Designing a minibinder for a nematode PTHB1 domain

A tyrosine on a helix stands out in this binding site, which is otherwise built from strands and loops. The target is a PTHB1 N-terminal domain-containing protein from Strongyloidea, possibly just one domain of it, and the binder is a helical miniprotein of 65 residues. Nothing here is measured: structures and outcomes alike are computational predictions.

Target sequence: MPEHAYNMCTVPSPTTLQILVQSVGCVLTLYQGDQCVFSRSPLPALHPGPLSYCYPSSSLVTSNGGRLHSVKFSLLAGLGNTGKRVTFDWTFHLGDTCIDMAMEDTPPIQPSIICLCRYTVYCLTTGGTVRWQIRLEQVGTALMVYNVGSEYINLQNIYK

Starting binder: MSEEEELLEEVKEFYEKVKGMSKRERHRELQRFFQKMFRRYKEKGDWEMLELFIRLFIELVKALN

Modelled complex:
């Protein structure tokens, strides 16, 4: 495995599921199987960070420098020869390093972005506002989101 | 049982779990499964297993269509 890949997430397409790869140099490459669909550096990030695709908004949620940014995925795919940086839908200031991220959008639960930081878990709306936050007793290492019935999301740190 | 054999069994179990789901439900489960396995092997620094998993994941997606 080349050390070029820092993060990966899946991205839906009309017929299948694609894989988005973030390199250590913050290059985003979208793959269909093993074919490169695009490879670009559309974000002004200096360091890679957790990212995930938000199905309800068709947006990529990225982390950089203690902030979360949301951007429409079509803008990332359509940048071509514009030379312009993308416009974010929103920015949320975490105040901490983002370690992991997951999306929860299983009905009837309202769609949510779950972000694990060193000392806090945030749950955001798809519009970047806080639903709730929880302080961790131990430094977080991984995030897994369960749908336990219809009433709440249970969080577990996956200890390695 | 080898780690590779355990991975293959886990992928087979996942396939059986999701093959009867709607397309949208399957895509959600696939995203969760991918993220879980990616985290597992990245945390271990086991890039050989990560590469194997990605190859199996591509075949899994093809099989579910």
């Amino acid at each position: 495995m080349p050390e070029h890949a820092y993060n990966m997430c899946t991205v839906p397409s009309p017929t299948t599921l694609q894989i988005l790869v973030q390199s250590v140099g913050c290059v985003l490459t979208l793959y269909q199987g093993d074919q490169c669909v695009f490879s670009r550096s559309p974000l002004p990030a200096l360091h890679p960070g957790p990212l995930s695709y938000c199905y309800p908004s068709s947006s990529l949620v990225t982390s950089n420098g203690g902030r979360l940014h949301s951007v429409k995925f079509s803008l990332l795919a359509g940048l071509g020869n514009t030379g312009k940086r993308v416009t974010f839908d929103w920015t949320f200031h975490l105040g901490d390093t983002c370690i992991d991220m997951a999306m929860e959008d299983t009905p009837p639960i309202q769609p949510s972005i779950i972000c694990l930081c060193r000392y806090t878990v945030y749950c955001l709306t798809t519009g970047g506002t806080v639903r709730w936050q929880i302080r961790l007793e131990q430094v977080g290492t991984a995030l897994m989101v369960y749908n336990v019935g219809s009433e709440y999301i249970n969080l577990q740190n996956i200890y390695k | 049982m080898s780690e590779e054999e355990e991975l293959l069994e886990e992928v087979k179990e996942f396939y059986e779990k999701v093959k009867g789901m709607s397309k949208r439900e399957r895509h959600r489960e696939l995203q969760r499964f991918f993220q879980k396995m990616f985290r597992r092997y990245k945390e271990k620094g086991d890039w050989e297993m990560l590469e194997l998993f990605i190859r199996l994941f591509i075949e899994l997606v093809k099989a579910l269509n």

Every substitution is made in the binder, on the best design so far, called the working design.

1. Problem: On binder helix 2, R39 forms a salt bridge with target D100 and a hydrogen bond to the backbone of target L143. L50, on helix 3, has no steady partner. Were the binder to carry R39S/L50A, how would it fare? Solution: Likely far worse than the working design, with no reliable placement on the target. Serine lacks the charge and reach to pair with D100, a plausible cause, although L50A may share the blame.

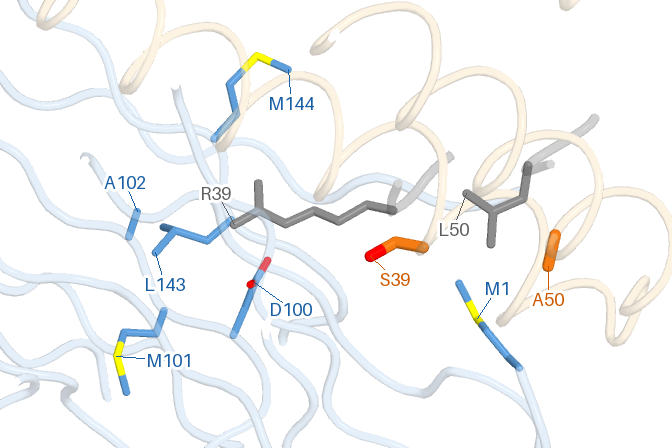
R39S/L50A near target D100, M101 and L143, with old side chains in gray, new ones in orange and target residues in blue. Each close-up shows one of several predicted models, with close polar atoms joined by dashes; the text follows the consensus of the predictions, so the two can differ.

2. Problem: Binder L30, on helix 2, rests against target L17. Where does L30I stand relative to the working design? Solution: Far behind in the prediction, and its position is uncertain. Isoleucine is just as hydrophobic but branches nearer the backbone, which may suit the helix or the fit against L17 less well.

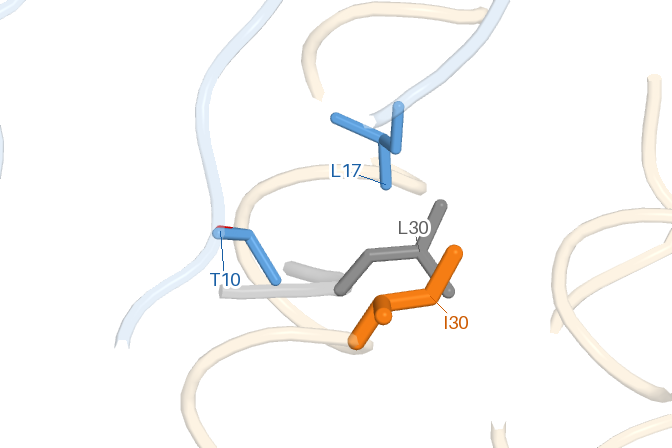
L30I beside target T10 and L17.

3. Problem: Binder W47, on helix 3, makes no lasting contact with the target. Briefly, what does W47F do to binding? Solution: It is predicted to impair it, and no dependable complex emerges. The contacts do not explain why.

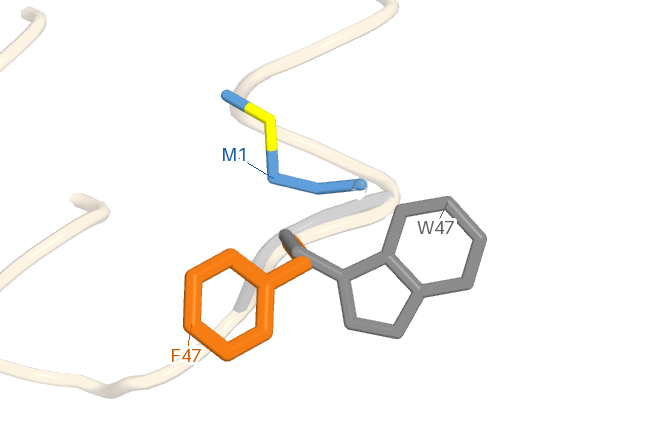
W47F near target M1, with the variant laid onto the earlier design's pose.

4. Problem: Binder K42, on helix 2, hydrogen-bonds to the backbone of target Y6, while W47 has no steady partner. Does K42R/W47F bring about stronger binding? Solution: No, computed binding weakens, and the arrangement is unresolved. Since W47F is unfavorable by itself here, this says little about arginine at 42.

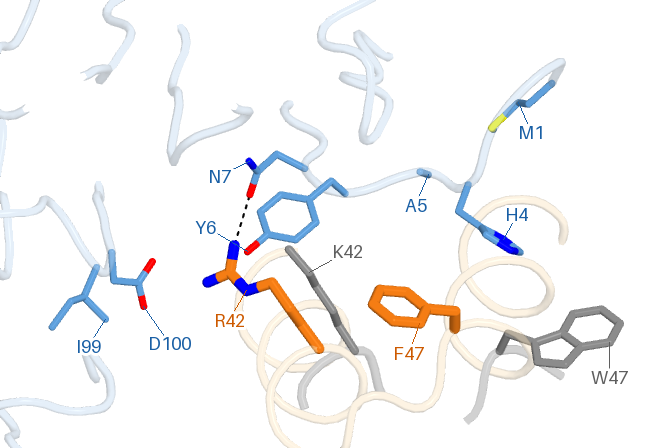
K42R/W47F near target H4, Y6 and N7.

5. Problem: Binder H27, on helix 2, lies against target L17. How would a binder carrying H27D fare? Solution: Likely far better, and it becomes the working design. D27 keeps L17 and also meets target Y55, hydrogen-bonding to it through the binder's backbone. Binder K23 gains a hydrogen bond to the backbone of target S13, binder F57 reaches target I19, and binder R32 switches its salt bridge from target E104 to D105. These scattered changes suggest that aspartate lets the whole helix settle differently.

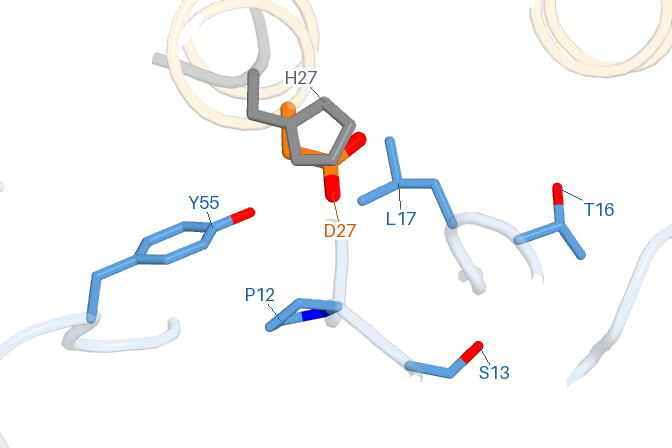
H27D among target P12, L17 and Y55.

6. Problem: Binder Q35, on helix 2, now only grazes target M101. Where does Q35L stand against the working design? Solution: Far behind, by prediction, with no trustworthy binding geometry. In the starting design this glutamine hydrogen-bonds to the backbone of M101, so the spot may prefer a polar group that leucine cannot supply.

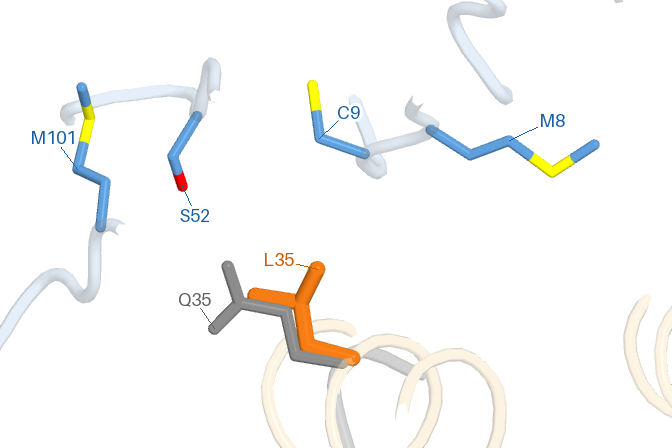
Q35L near target S52 and M101, overlaid on the earlier design's pose.

7. Problem: Binder V61, on helix 3, touches target L17. In short, how does V61R affect binding? Solution: It is expected to impair it greatly, and the binder finds no convincing position. A long, charged side chain is probably a poor replacement for a compact hydrophobic one beside a leucine.

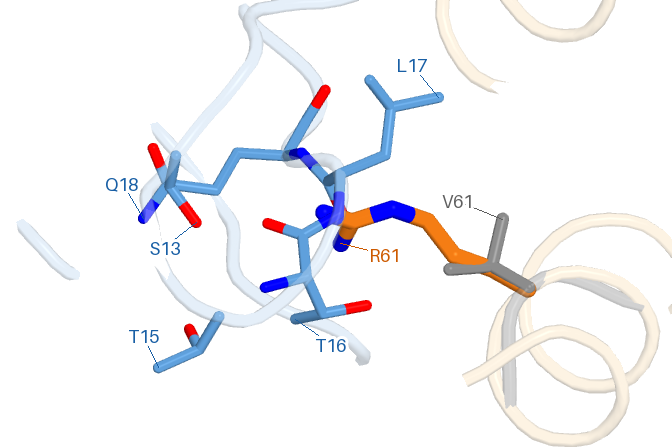
V61R near target T16 and L17, overlaid on the earlier design's pose.

8. Problem: Binder D27 contacts target L17 and Y55, while F33, also on helix 2, has no steady partner. Does D27S/F33E strengthen binding? Solution: No, predicted binding weakens sharply, and the placement is doubtful. Serine may undo the benefit of aspartate, or glutamate may disturb the binder's own hydrophobic packing; the two effects cannot be separated.

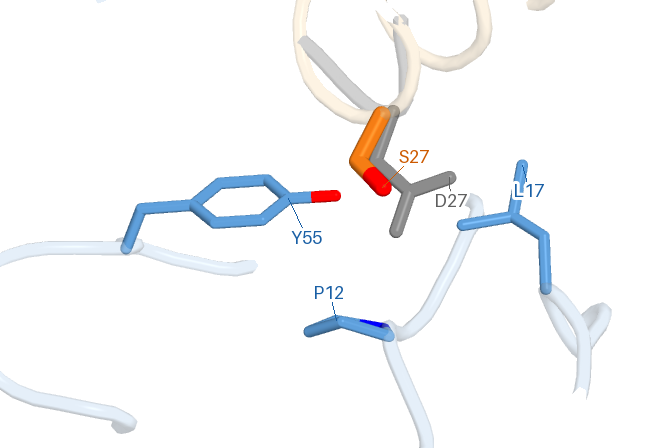
D27S near target P12, L17 and Y55, overlaid on the earlier design's pose.

9. Problem: Binder K23, on helix 2, hydrogen-bonds to the backbone of target S13. Were the binder to carry K23M, how would it do? Solution: Likely far worse, with no well-defined complex. Methionine has much of lysine's length but no amino group, so the lost hydrogen bond may matter in this pose.

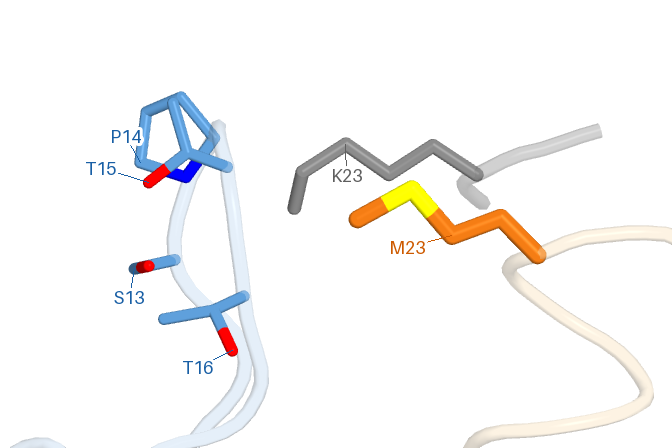
K23M beside target S13, P14 and T15.

10. Problem: Binder D27 meets target L17 and Y55, and F38, on helix 2, lies against target N7 and M8. Where does D27H/F38M stand? Solution: Far behind the working design in the computation, and not reliably docked. Restoring histidine reverses a large gain, which could account for the result without any harm from F38M.

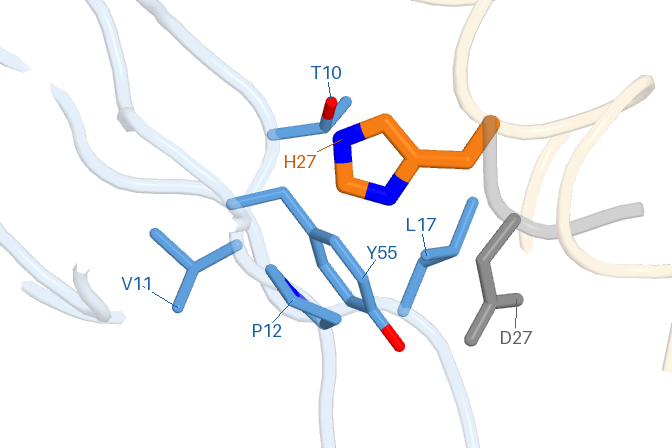
D27H near target T10, P12, L17 and Y55.

11. Problem: Binder K23 donates a hydrogen bond to the backbone of target S13. Briefly, what does K23H mean for binding? Solution: A large predicted loss, with the binder's position left unsettled. Histidine can donate a hydrogen bond, but it may be too short and rigid to reach this backbone.

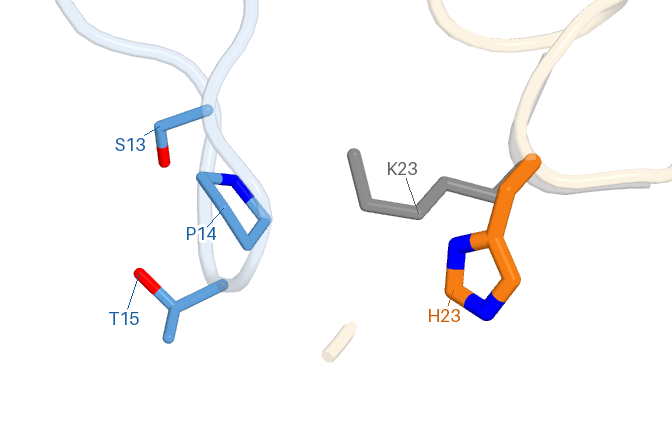
K23H near target S13, P14 and T15, overlaid on the earlier design's pose.

12. Problem: Binder I54, on helix 3, brushes target M1 and M8. Does I54Q bring about stronger binding? Solution: No, modelled binding is much weaker. Q54 lies against M8 and binder N65 reaches target T16, but binder D27 and R28 lose target Y55, and R28 no longer rests against target D105. A polar amide probably suits the methionines poorly and may tilt the binder.

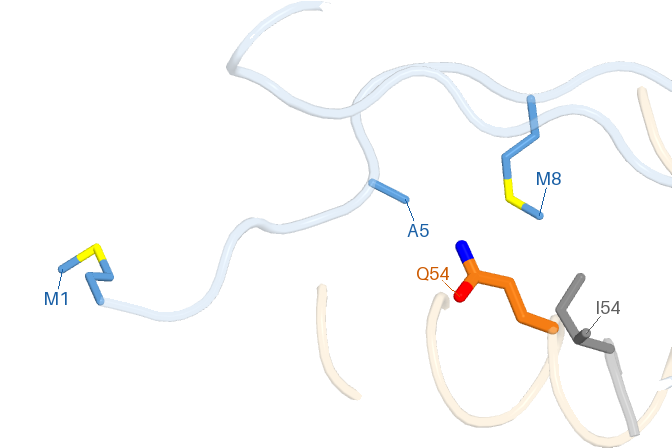
I54Q among target M1, A5 and M8.

13. Problem: Binder F34, on helix 2, covers target M8, C9, T10 and I19, while W47 has no steady partner. How would a binder with F34G/W47F fare? Solution: Likely better, and it becomes the working design. The pose shifts: G34 only skims M8, F47 meets target H4, binder Q31 hydrogen-bonds to T10, and binder K23 adds a bond to the backbone of target T15. Binder D27 and R28 let go of target Y55. Removing the ring at 34 may let the binder sit closer to the strands. W47F alone is unfavorable in the starting design, but neither substitution is isolated in this one.

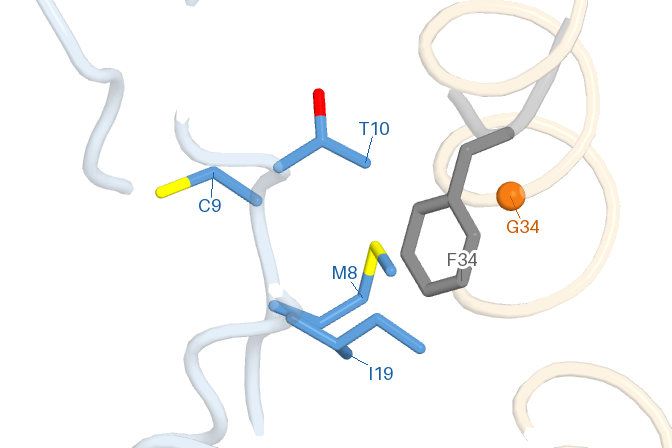
F34G beside target M8, C9, T10 and I19.

14. Problem: On binder helix 3, L50 grazes target A5, while K62 touches target G33 and forms a salt bridge with D34. Where does L50Y/K62L stand? Solution: Behind the working design, as predicted. Y50 spreads over target A5, Y6 and N7 and hydrogen-bonds to the backbone of M8. L62 still touches G33 and D34 but cannot form the salt bridge, and binder Q31 loses target T10. Those losses may outweigh the added contacts.

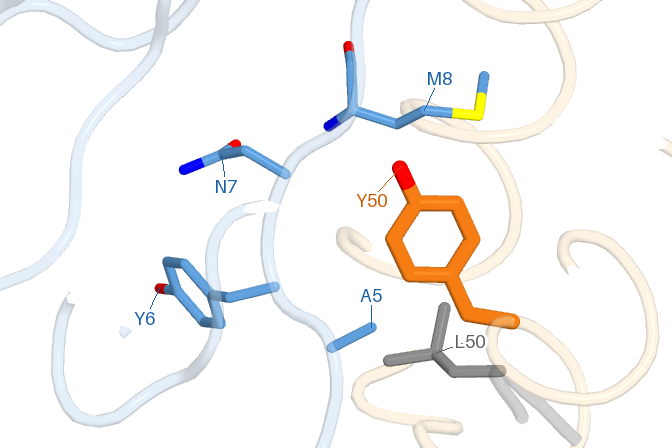
L50Y beside target A5, Y6, N7 and M8.

15. Problem: Binder K23 hydrogen-bonds to the backbone of target S13 and T15, and F38 lies along target A5 through M8. In brief, what does K23I/F38M do to binding? Solution: It is predicted to improve it, and this variant becomes the working design. I23 nestles against target T15 and L17, while M38 keeps N7 and M8. Binder D27 gains a hydrogen bond to target T10, and binder R24 meets target Y55 and pairs with D105. The shifted pose may allow hydrophobic contact to replace lysine's hydrogen bonds, though the credit belongs to the pair.

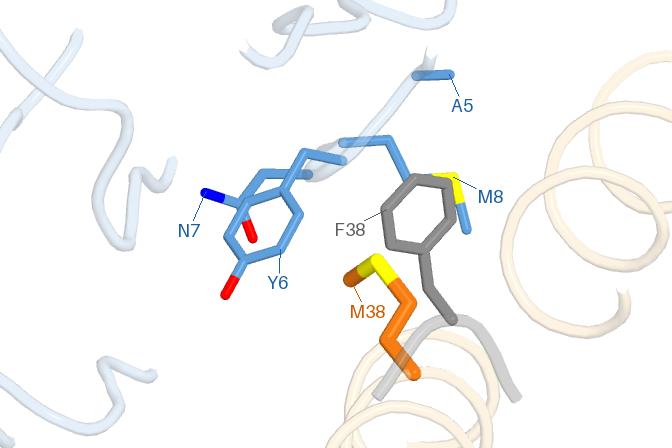
F38M beside target A5, Y6, N7 and M8.

16. Problem: Binder K42 lies against target Y6 and hydrogen-bonds to its backbone and to target N7. Does K42H strengthen binding? Solution: No, computed binding roughly matches the working design, which is retained. H42 keeps both interactions with Y6 but loses the bond to N7, while binder Q35 gains one to the backbone of target M101. The changes may simply balance.

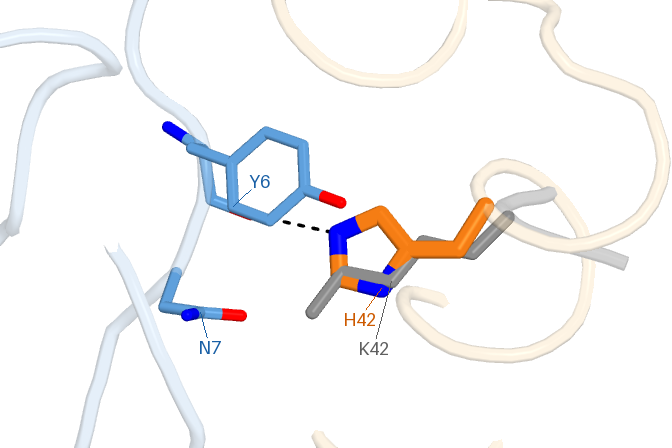
K42H beside target Y6 and N7.

17. Problem: Binder E29, on helix 2, has no steady contact with the target. Were the binder to carry E29K, how would it fare? Solution: Likely on par with the working design, which stays. K29 finds no lasting partner either, which probably explains why reversing the charge matters so little.

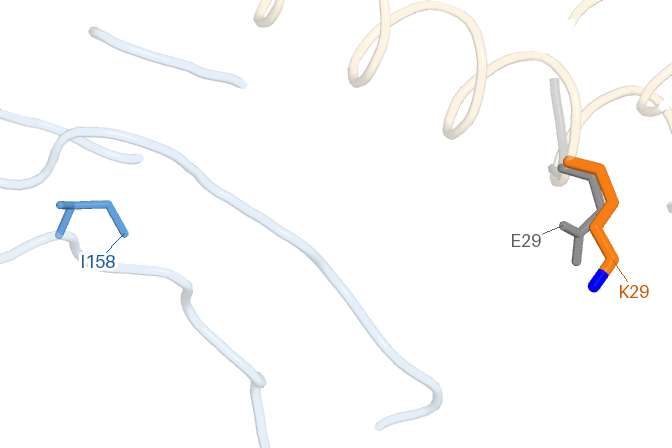
E29K with target I158.

The best design overall is variant 15, carrying K23I/H27D/F34G/F38M/W47F. It is predicted to bind far better than the starting design, and its interface is modelled with confidence.

Final binder: MSEEEELLEEVKEFYEKVKGMSIRERDRELQRFGQKMMRRYKEKGDFEMLELFIRLFIELVKALN

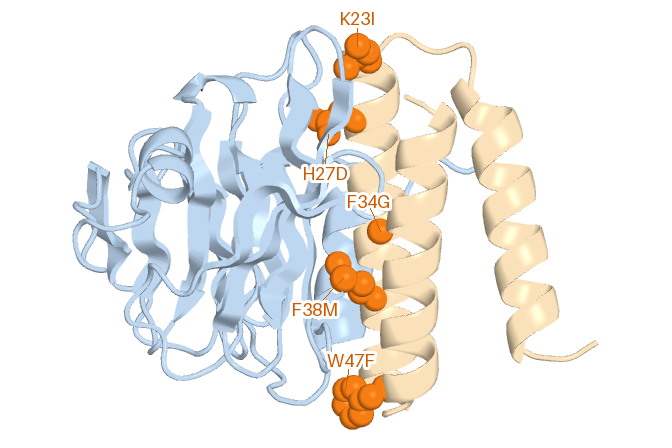
The final complex, with the target in pale blue, the binder in pale orange and side chains that differ from the start as orange spheres.

The predictions favor a hydrophobic binder face over the target's strands. Binder M38, F53, I54 and F57 gather around target M8, F57, I58 and V61 cover target I19, and I23 and V61 meet target L17. Aspartate at binder 27, the clearest gain from a single substitution, ends up hydrogen-bonded to target T10. Glycine at 34, phenylalanine at 47, isoleucine at 23 and methionine at 38 are supported only in combination.

Around that face, the models favor positive charges opposite the target's acidic residues: binder R24 and R28 with D105, R32 with E104, R39 with D100 and K62 with D34. Lysine or histidine at binder 42 can hold the backbone of target Y6. The predictions argue against glutamine at 54, arginine at 61, leucine at 35, isoleucine at 30 and methionine or histidine at 23, although all of these are tested only before the pose shifts.